The target is an archaeal Hsp20/alpha crystallin family protein.

Target sequence: MAFWFGVWRDIDREMRELRRRLRKTLQEISRAVEAEVPVSELMRPLVDIYETPEEVIVVAELPGVRKEDIKIEATEDTLEIRADVKREEEVREEDYYRRERYYKGFYRRIRLPTAVRPEGAKATYRDGVLKIRLPKAVAEKKHRIQVE

Starting binder: PSYPERLFRGFYDTAREVARENGISYEEMEDIIDHPNIDDLSLREKAIYEQFLKRYLAIVDYIAAQ

Backbone model:
Amino acid sequence: MAFWFGVWRDIDREMRELRRRLRKTLQEISRAVEAEVPVSELMRPLVDIYETPEEVIVVAELPGVRKEDIKIEATEDTLEIRADVKREEEVREEDYYRRERYYKGFYRRIRLPTAVRPEGAKATYRDGVLKIRLPKAVAEKKHRIQVE
Amino acid sequence: PSYPERLFRGFYDTAREVARENGISYEEMEDIIDHPNIDDLSLREKAIYEQFLKRYLAIVDYIAAQ
Repeated sequence: MAFWFGVWRDIDREMRELRRRLRKTLQEISRAVEAEVPVSELMRPLVDIYETPEEVIVVAELPGVRKEDIKIEATEDTLEIRADVKREEEVREEDYYRRERYYKGFYRRIRLPTAVRPEGAKATYRDGVLKIRLPKAVAEKKHRIQVE
Repeated sequence: PSYPERLFRGFYDTAREVARENGISYEEMEDIIDHPNIDDLSLREKAIYEQFLKRYLAIVDYIAAQ
């Protein structure tokens, strides 16, 4: 409450000031929240998932994103990837001959093939490709079977 | 109750209500809504703050119209 309330000497003046600050802060935060691209405007990236005995590896193609705009969230059995694309060109609509890059980013939600430890996850992004390494919750052991 | 009392009660009640709806503690809610720099808030925290501001501003506007 300290941020919003000061010393109230003139109730009418303080009420006007509170309302002004509330409206200004709401406008600023609503603008920030609205800047998030709705999922309906996001493209589904191409994804490969494979395993080693110790890890689940997810490879996603995310061309044209910046590393800092990639958001990755994981649970023990799911992975969610989101990346907004920021295009720097300012092109008037009338100047386009063709426009096929209609999507504003990428979104994918993935069910993992086995349980993982999200806290040990590592991700790299290079040449438009995101690679996520998720340690398995229980490492597999392989046994050779002899044919007799 | 006076305008300041109603405003303080409304603030507290709104913060408690929004915190409950979003599964966070009141202390976490206070860290969000008393924070001076909104750029430091996550997207989820910004959405929670927006929810609070919309509700509380409606209460403040109602009180002011009395």

The structures and binding changes described here are a model's predictions, not measurements.

The first mutant carried Leu53→Gln and Tyr56→Ile in the binder's third helix, where Leu53 had lain against target Trp4, Thr25 and Leu26, and Tyr56 against Phe5 and Leu22. The complex was predicted to form far less readily, and no reliable pose emerged. A polar amide and a smaller side chain probably covered this greasy surface poorly.

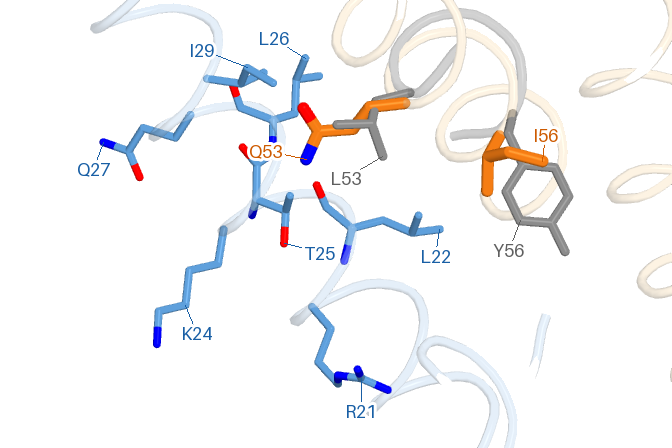
Leu53→Gln and Tyr56→Ile near target Leu22, Thr25 and Leu26, with old side chains gray, new ones orange and target residues blue. Here and below, any dashes link polar atoms that lie close in one sampled model; only those that persist from model to model count as bonds in the text.

Next came Ser42→Trp, at a loop position with no steady contact, and Leu43→Val, beside target Glu36. The predicted result was an improvement, making this the best design so far. Trp42 spread over target strand residues Lys71, Ile72, Glu73, Glu80, Ile81 and Arg82, while Val43 stayed against Glu36. Binder Arg44 also gained salt bridges to target Glu73 and Glu80. The broad indole plausibly anchored a second patch, though the substitutions were not tested separately.

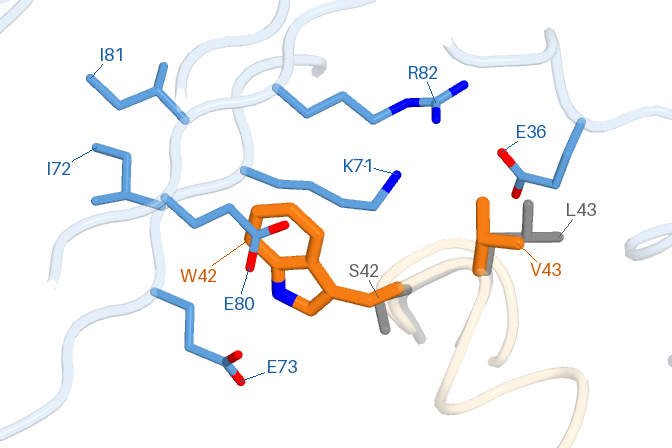
Ser42→Trp and Leu43→Val with target Glu36, Lys71, Glu73, Glu80 and Arg82.

Asp34→Phe, Tyr49→Val and Glu50→Arg followed. Asp34 now had no stable partner, Tyr49 touched target Thr25 and Ile29, and Glu50 lay on Ile29 and hydrogen-bonded to Ser30. The modelled interaction lost much of its strength against the best design so far. With no dependable pose, the cause could not be located.

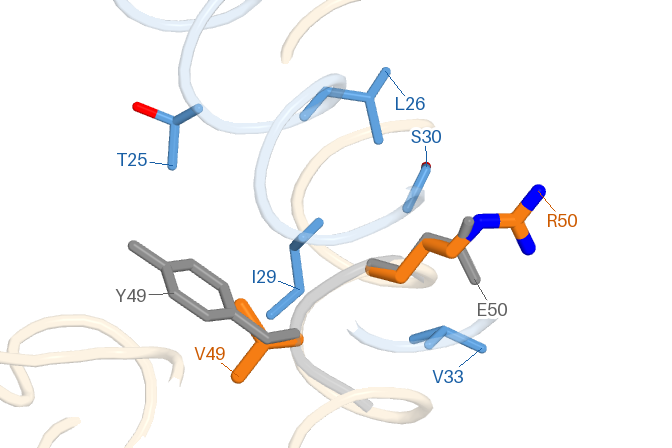
Glu50→Arg and Tyr49→Val near target Thr25, Ile29 and Ser30.

Another mutant combined Phe8→Lys, Trp42→Ser and Glu50→Tyr, replacing the binder's contacts with target Phe5, the strand patch, and Ile29 and Ser30, respectively. Its predicted grip loosened greatly, leaving its placement uncertain. Giving up the indole was a likely contributor.

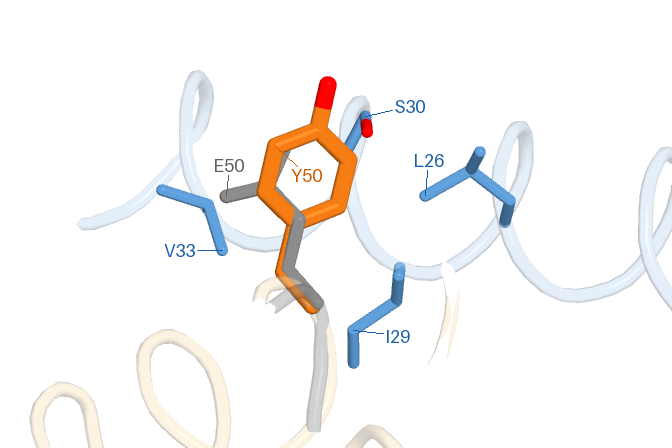
Glu50→Tyr near target Leu26, Ile29, Ser30 and Val33.

Tyr3→Ile was then paired with Glu50→Arg. Tyr3, in the binder's first helix, rested on target Ile11 and Met15, and Glu50 on Ile29 and Ser30. The binder was expected to bind far worse. The model settled on no pose, so the contacts offered no explanation.

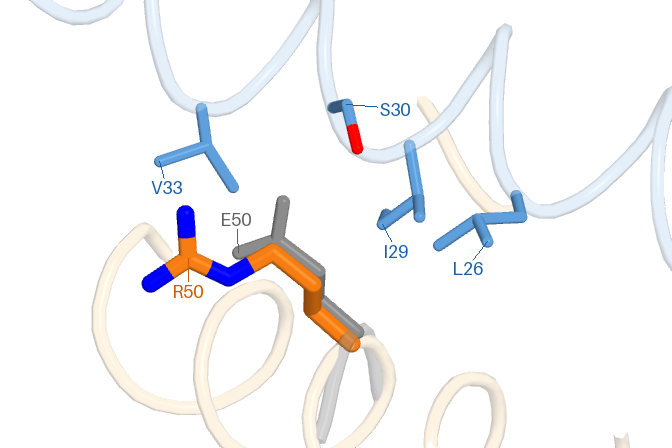
Glu50→Arg beside target Ile29, Ser30 and Val33.

Tyr3→Phe, Lys46→Tyr and Leu57→Asp came together. Tyr3 met target Ile11 and Met15, Lys46 lay along Ile29 and Ala32 and paired with Glu36, and Leu57 covered Leu22 and Arg23. The complex was predicted to form much less readily and had no trustworthy geometry. Losing a salt bridge and putting a carboxylate against a leucine could both have been costly.

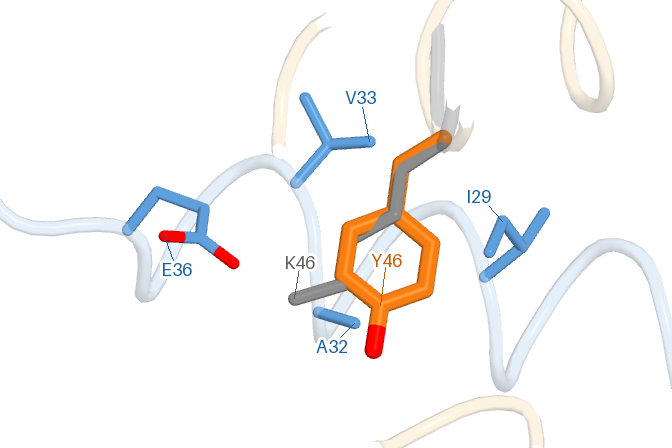
Lys46→Tyr near target Ile29, Ala32 and Glu36.

Ala47→Ile was combined with Glu50→Arg. Ala47 only grazed target Val33, while Glu50 hydrogen-bonded to Ser30. The computed outcome was an improvement, and both substitutions were kept. Ile47 now packed against Val33, and Arg50 lay along target Ile29 and Ser30 without the hydrogen bond. Since Arg50 had also appeared in poorly rated mutants, the added hydrophobic bulk at 47 seemed the likelier source of the gain.

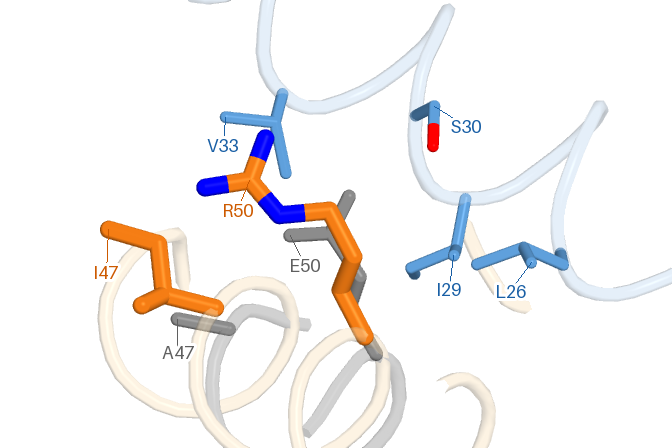
Glu50→Arg and Ala47→Ile with target Ile29, Ser30 and Val33.

On that background came Tyr3→Ile, Asp34→Phe and Tyr56→His. Tyr3 touched target Ile11 and Met15, Asp34 brushed Met1 and Ala2, and Tyr56 rested on Phe5 and Leu22. The predicted interaction lost a great deal of strength, and no clear pose remained. The smaller, more polar histidine may have been a poor partner for Leu22.

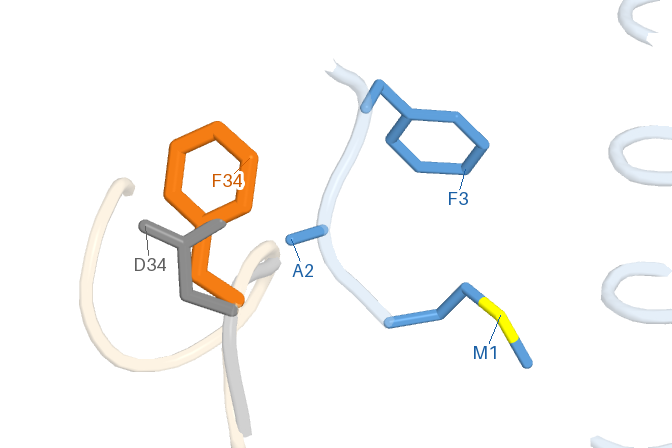
Asp34→Phe near target Met1, Ala2 and Phe3.

Trp42→Thr, Ile47→Glu and Tyr49→Asp altered binder residues lying on the target's strands, on Val33, and on Thr25 and Ile29, respectively. The modelled grip loosened sharply, with no convincing placement. This mutant removed the indole and brought acids to nonpolar surface, either of which might have been enough.

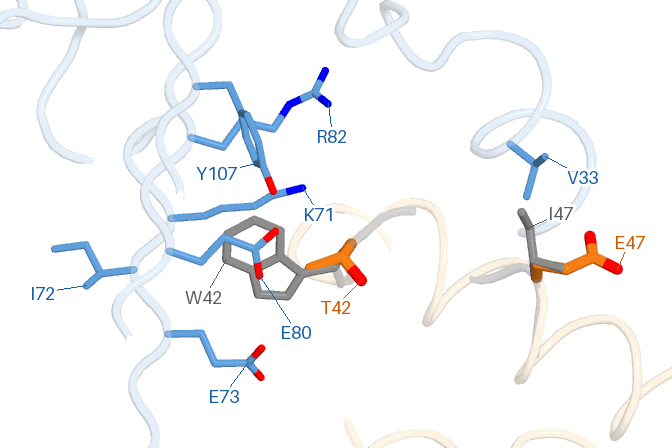
Trp42→Thr and Ile47→Glu near target Val33, Lys71, Glu73 and Arg82.

The next mutant had Ile38→Leu, Tyr49→Glu and Ala64→Lys. Ile38 and Tyr49 both touched target Ile29, and Ala64 sat against Arg19. It was predicted to bind far worse and could not be placed reliably. An acid beside Ile29 and a positive charge beside Arg19 were both plausible liabilities.

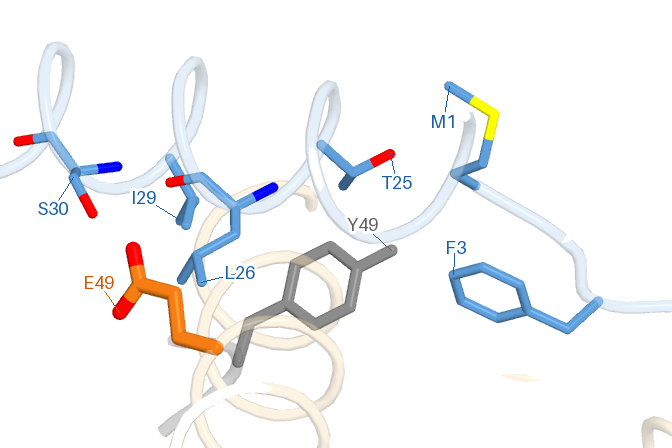
Tyr49→Glu near target Thr25, Leu26 and Ile29.

Phe8→Val and Val43→Ser changed the binder residues touching target Phe5 and Glu36. The complex was expected to form about as readily as before, and neither substitution was carried forward. Val8 still reached Phe5, and Ser43 added a hydrogen bond to Glu36, while contacts around the target's N-terminus reshuffled. Both positions apparently had some latitude.

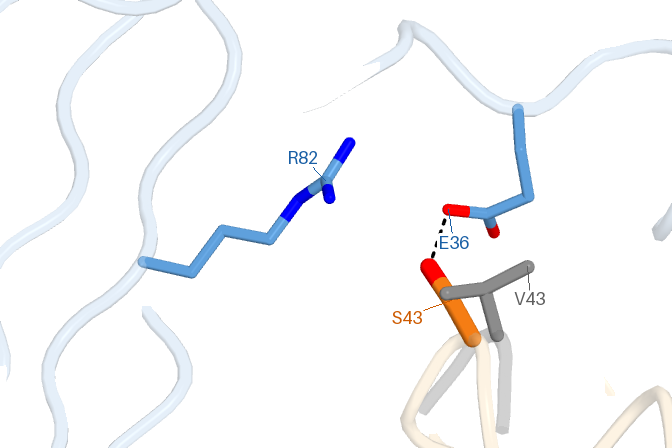
Val43→Ser with target Glu36 and Arg82.

Tyr3→Ile and Tyr56→His were then tried as a pair, replacing the rings on target Ile11 and Met15 and on Phe5 and Leu22. The prediction was a large setback, again without a settled pose. The earlier loss with this pair therefore had not required Phe34, though the two remaining substitutions could not be separated.

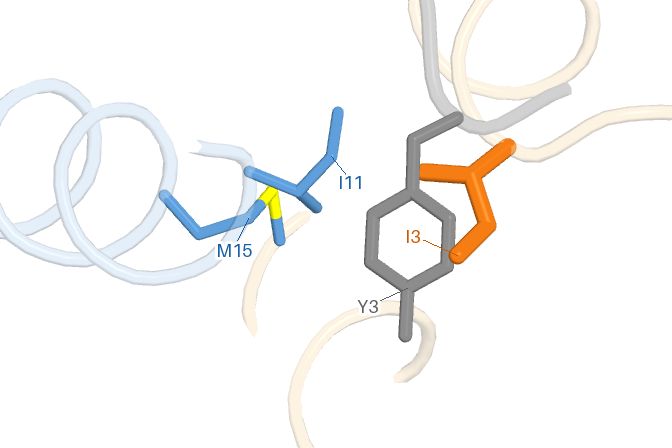
Tyr3→Ile near target Ile11 and Met15.

Ile33→Val, Asp39→Ser and Leu57→Val followed. Ile33 touched target Phe3 and made a backbone hydrogen bond with Met1, Asp39 bonded through its backbone to Lys71, and Leu57 spanned Leu22 and Arg23. The computed interaction lost strength against the best design so far. Val33 of the binder bonded to target Trp4 instead, and Ser39 kept the Lys71 bond, as a main-chain contact allows. Val57 reached Leu22 but no longer Arg23, suggesting that it was too short.

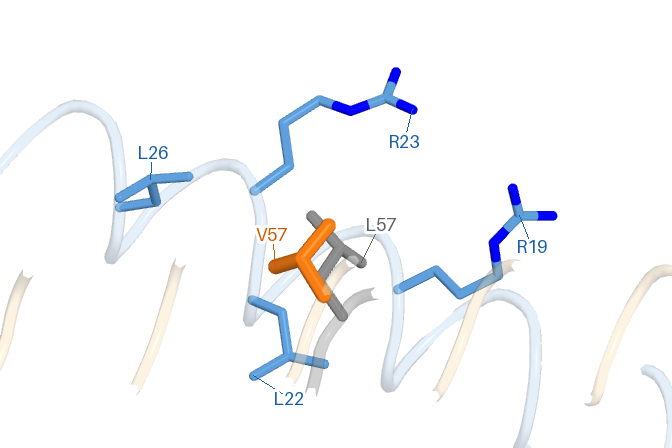
Leu57→Val with target Arg19, Leu22, Arg23 and Leu26.

Near the binder's C-terminus came Asp61→Glu and Ala64→Val. Asp61 formed salt bridges with target Arg19 and Arg23, and Ala64 touched Arg19. The predicted grip loosened greatly. Glu61 held only Arg23, although Val64 added contact with target Met15. The longer acid may have fitted poorly between the arginines, or the valine may have crowded Arg19.

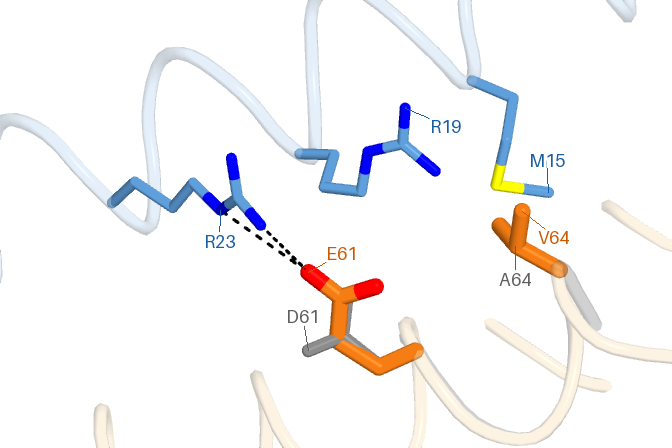
Asp61→Glu and Ala64→Val with target Met15, Arg19 and Arg23.

Asp34→Glu, Leu53→Val and Leu57→Arg were made together. Asp34 skimmed target Met1 and Ala2, Leu53 covered Thr25 and Leu26, and Leu57 covered Leu22 and Arg23. The binder was predicted to bind much worse, with no credible pose. Shortening one leucine and turning the other into a cation beside Arg23 probably spoiled the packing between the helices.

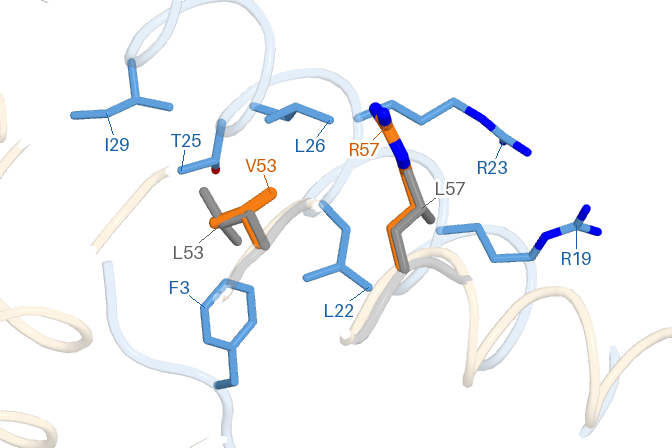
Leu53→Val and Leu57→Arg near target Leu22, Arg23, Thr25 and Leu26.

Ile33→Ser and Leu41→Ala trimmed residues whose backbones bonded to target Met1 and Lys71, with Ile33 also touching Phe3. The complex was expected to form far less readily, and its arrangement was unresolved. Backbone bonds need no particular side chain, so these hydrophobic residues may have been supporting the binder's own fold.

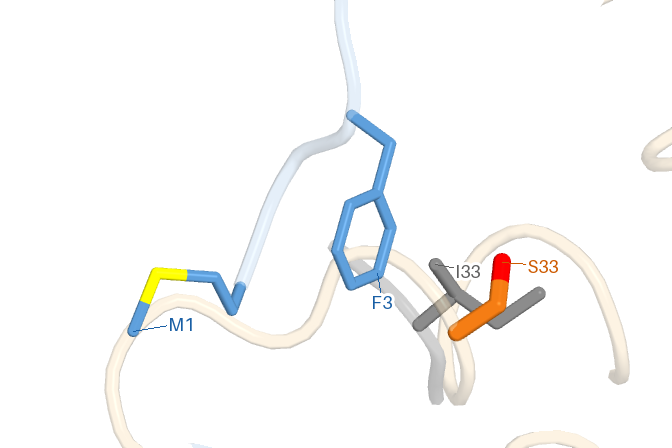
Ile33→Ser near target Met1 and Phe3.

Ile38→Tyr, Arg50→Val and Leu57→Gln came next. Ile38 and Arg50 both met target Ile29, Arg50 also touched Ser30, and Leu57 lay on Leu22 and Arg23. The modelled result was a major setback, with no firm pose. Crowding at Ile29 was possible, and the loss matched every other mutant that gave up Leu57.

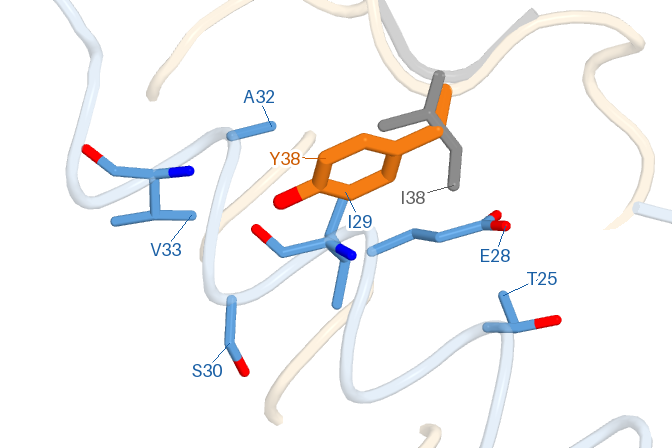
Ile38→Tyr near target Glu28, Ile29 and Ala32.

Tyr3→Ile, Asp34→Phe and Tyr49→Val were then combined. Tyr3 lay on target Ile11 and Met15, Asp34 grazed Met1 and Ala2, and Tyr49 touched Thr25 and Ile29. The predicted interaction gained strength, and this became the best design so far. Ile3 kept Ile11, Phe34 only brushed Met1, Val49 kept Ile29, and binder Ile63 picked up target Met15. These contacts did not readily explain the gain. Each substitution had appeared in a much poorer mutant, so context evidently mattered, and Tyr56→His now looked the likelier culprit where it had accompanied Ile3.

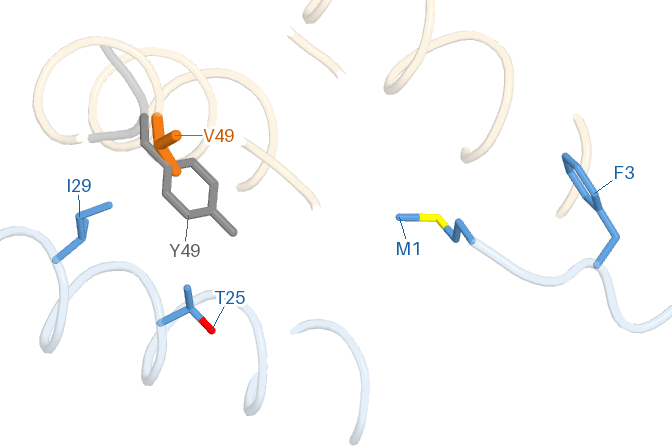
Tyr49→Val with target Met1, Phe3, Thr25 and Ile29.

Arg44→Ile, Glu45→Leu and Tyr56→Gln were made on this new background. Arg44 paired with target Glu73 and Glu80, Glu45 sat near the like-charged Glu73, and Tyr56 rested on Leu22. The computed grip loosened markedly. Any relief of repulsion at 45 was presumably outweighed by removing the arginine's charge, the tyrosine's ring, or both.

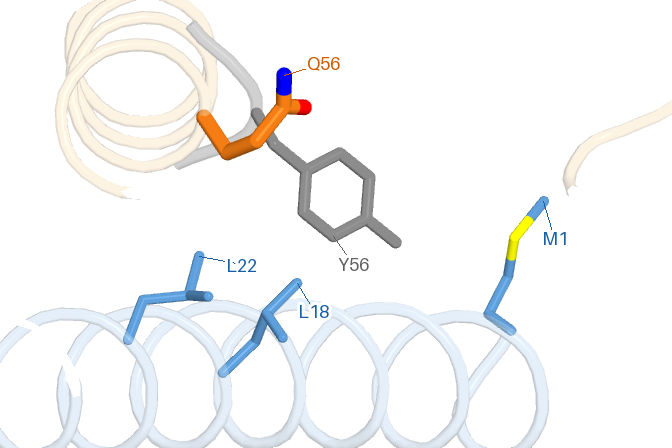
Tyr56→Gln near target Met1, Leu18 and Leu22.

The best design overall carried Tyr3→Ile, Asp34→Phe, Ser42→Trp, Leu43→Val, Ala47→Ile, Tyr49→Val and Glu50→Arg. It was predicted to bind far better than the starting binder, with a confidently modelled interface.

Final binder: PSIPERLFRGFYDTAREVARENGISYEEMEDIIFHPNIDDLWVREKIIVRQFLKRYLAIVDYIAAQ

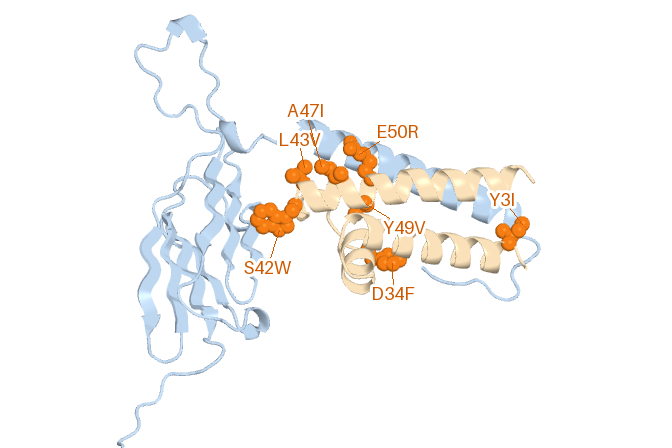
The whole final complex, with the target pale blue, the binder pale orange and side chains that differ from the start as orange spheres.

For this target, the predictions favored a largely hydrophobic binder face laid along the helix from Ile11 to Val33. On the binder, that meant leucines at 53 and 57, tyrosine at 56 and valine at 60 around target Leu22 and Leu26, with isoleucine at 47 reaching Val33 and uncharged side chains at 38 and 49 against Ile29. They also favored a second foothold on the target's strands, made by a large aromatic at binder position 42 and loop backbone bonds to target Lys71. Complementary charges flanked the packing, with binder Arg44 facing target Glu73 and Glu80, Lys46 facing Glu36, and the short acid Asp61 between Arg19 and Arg23, next to a small residue at 64.

The predictions disfavored mutants with smaller or more polar residues at binder positions 33, 42, 53, 56 or 57, acids at 47 or 49, or reshaped side chains at 61 and 64. Positions 3, 8, 34, 43 and 50 were more forgiving in some combinations. Because substitutions always came in groups, each of these preferences remains an inference.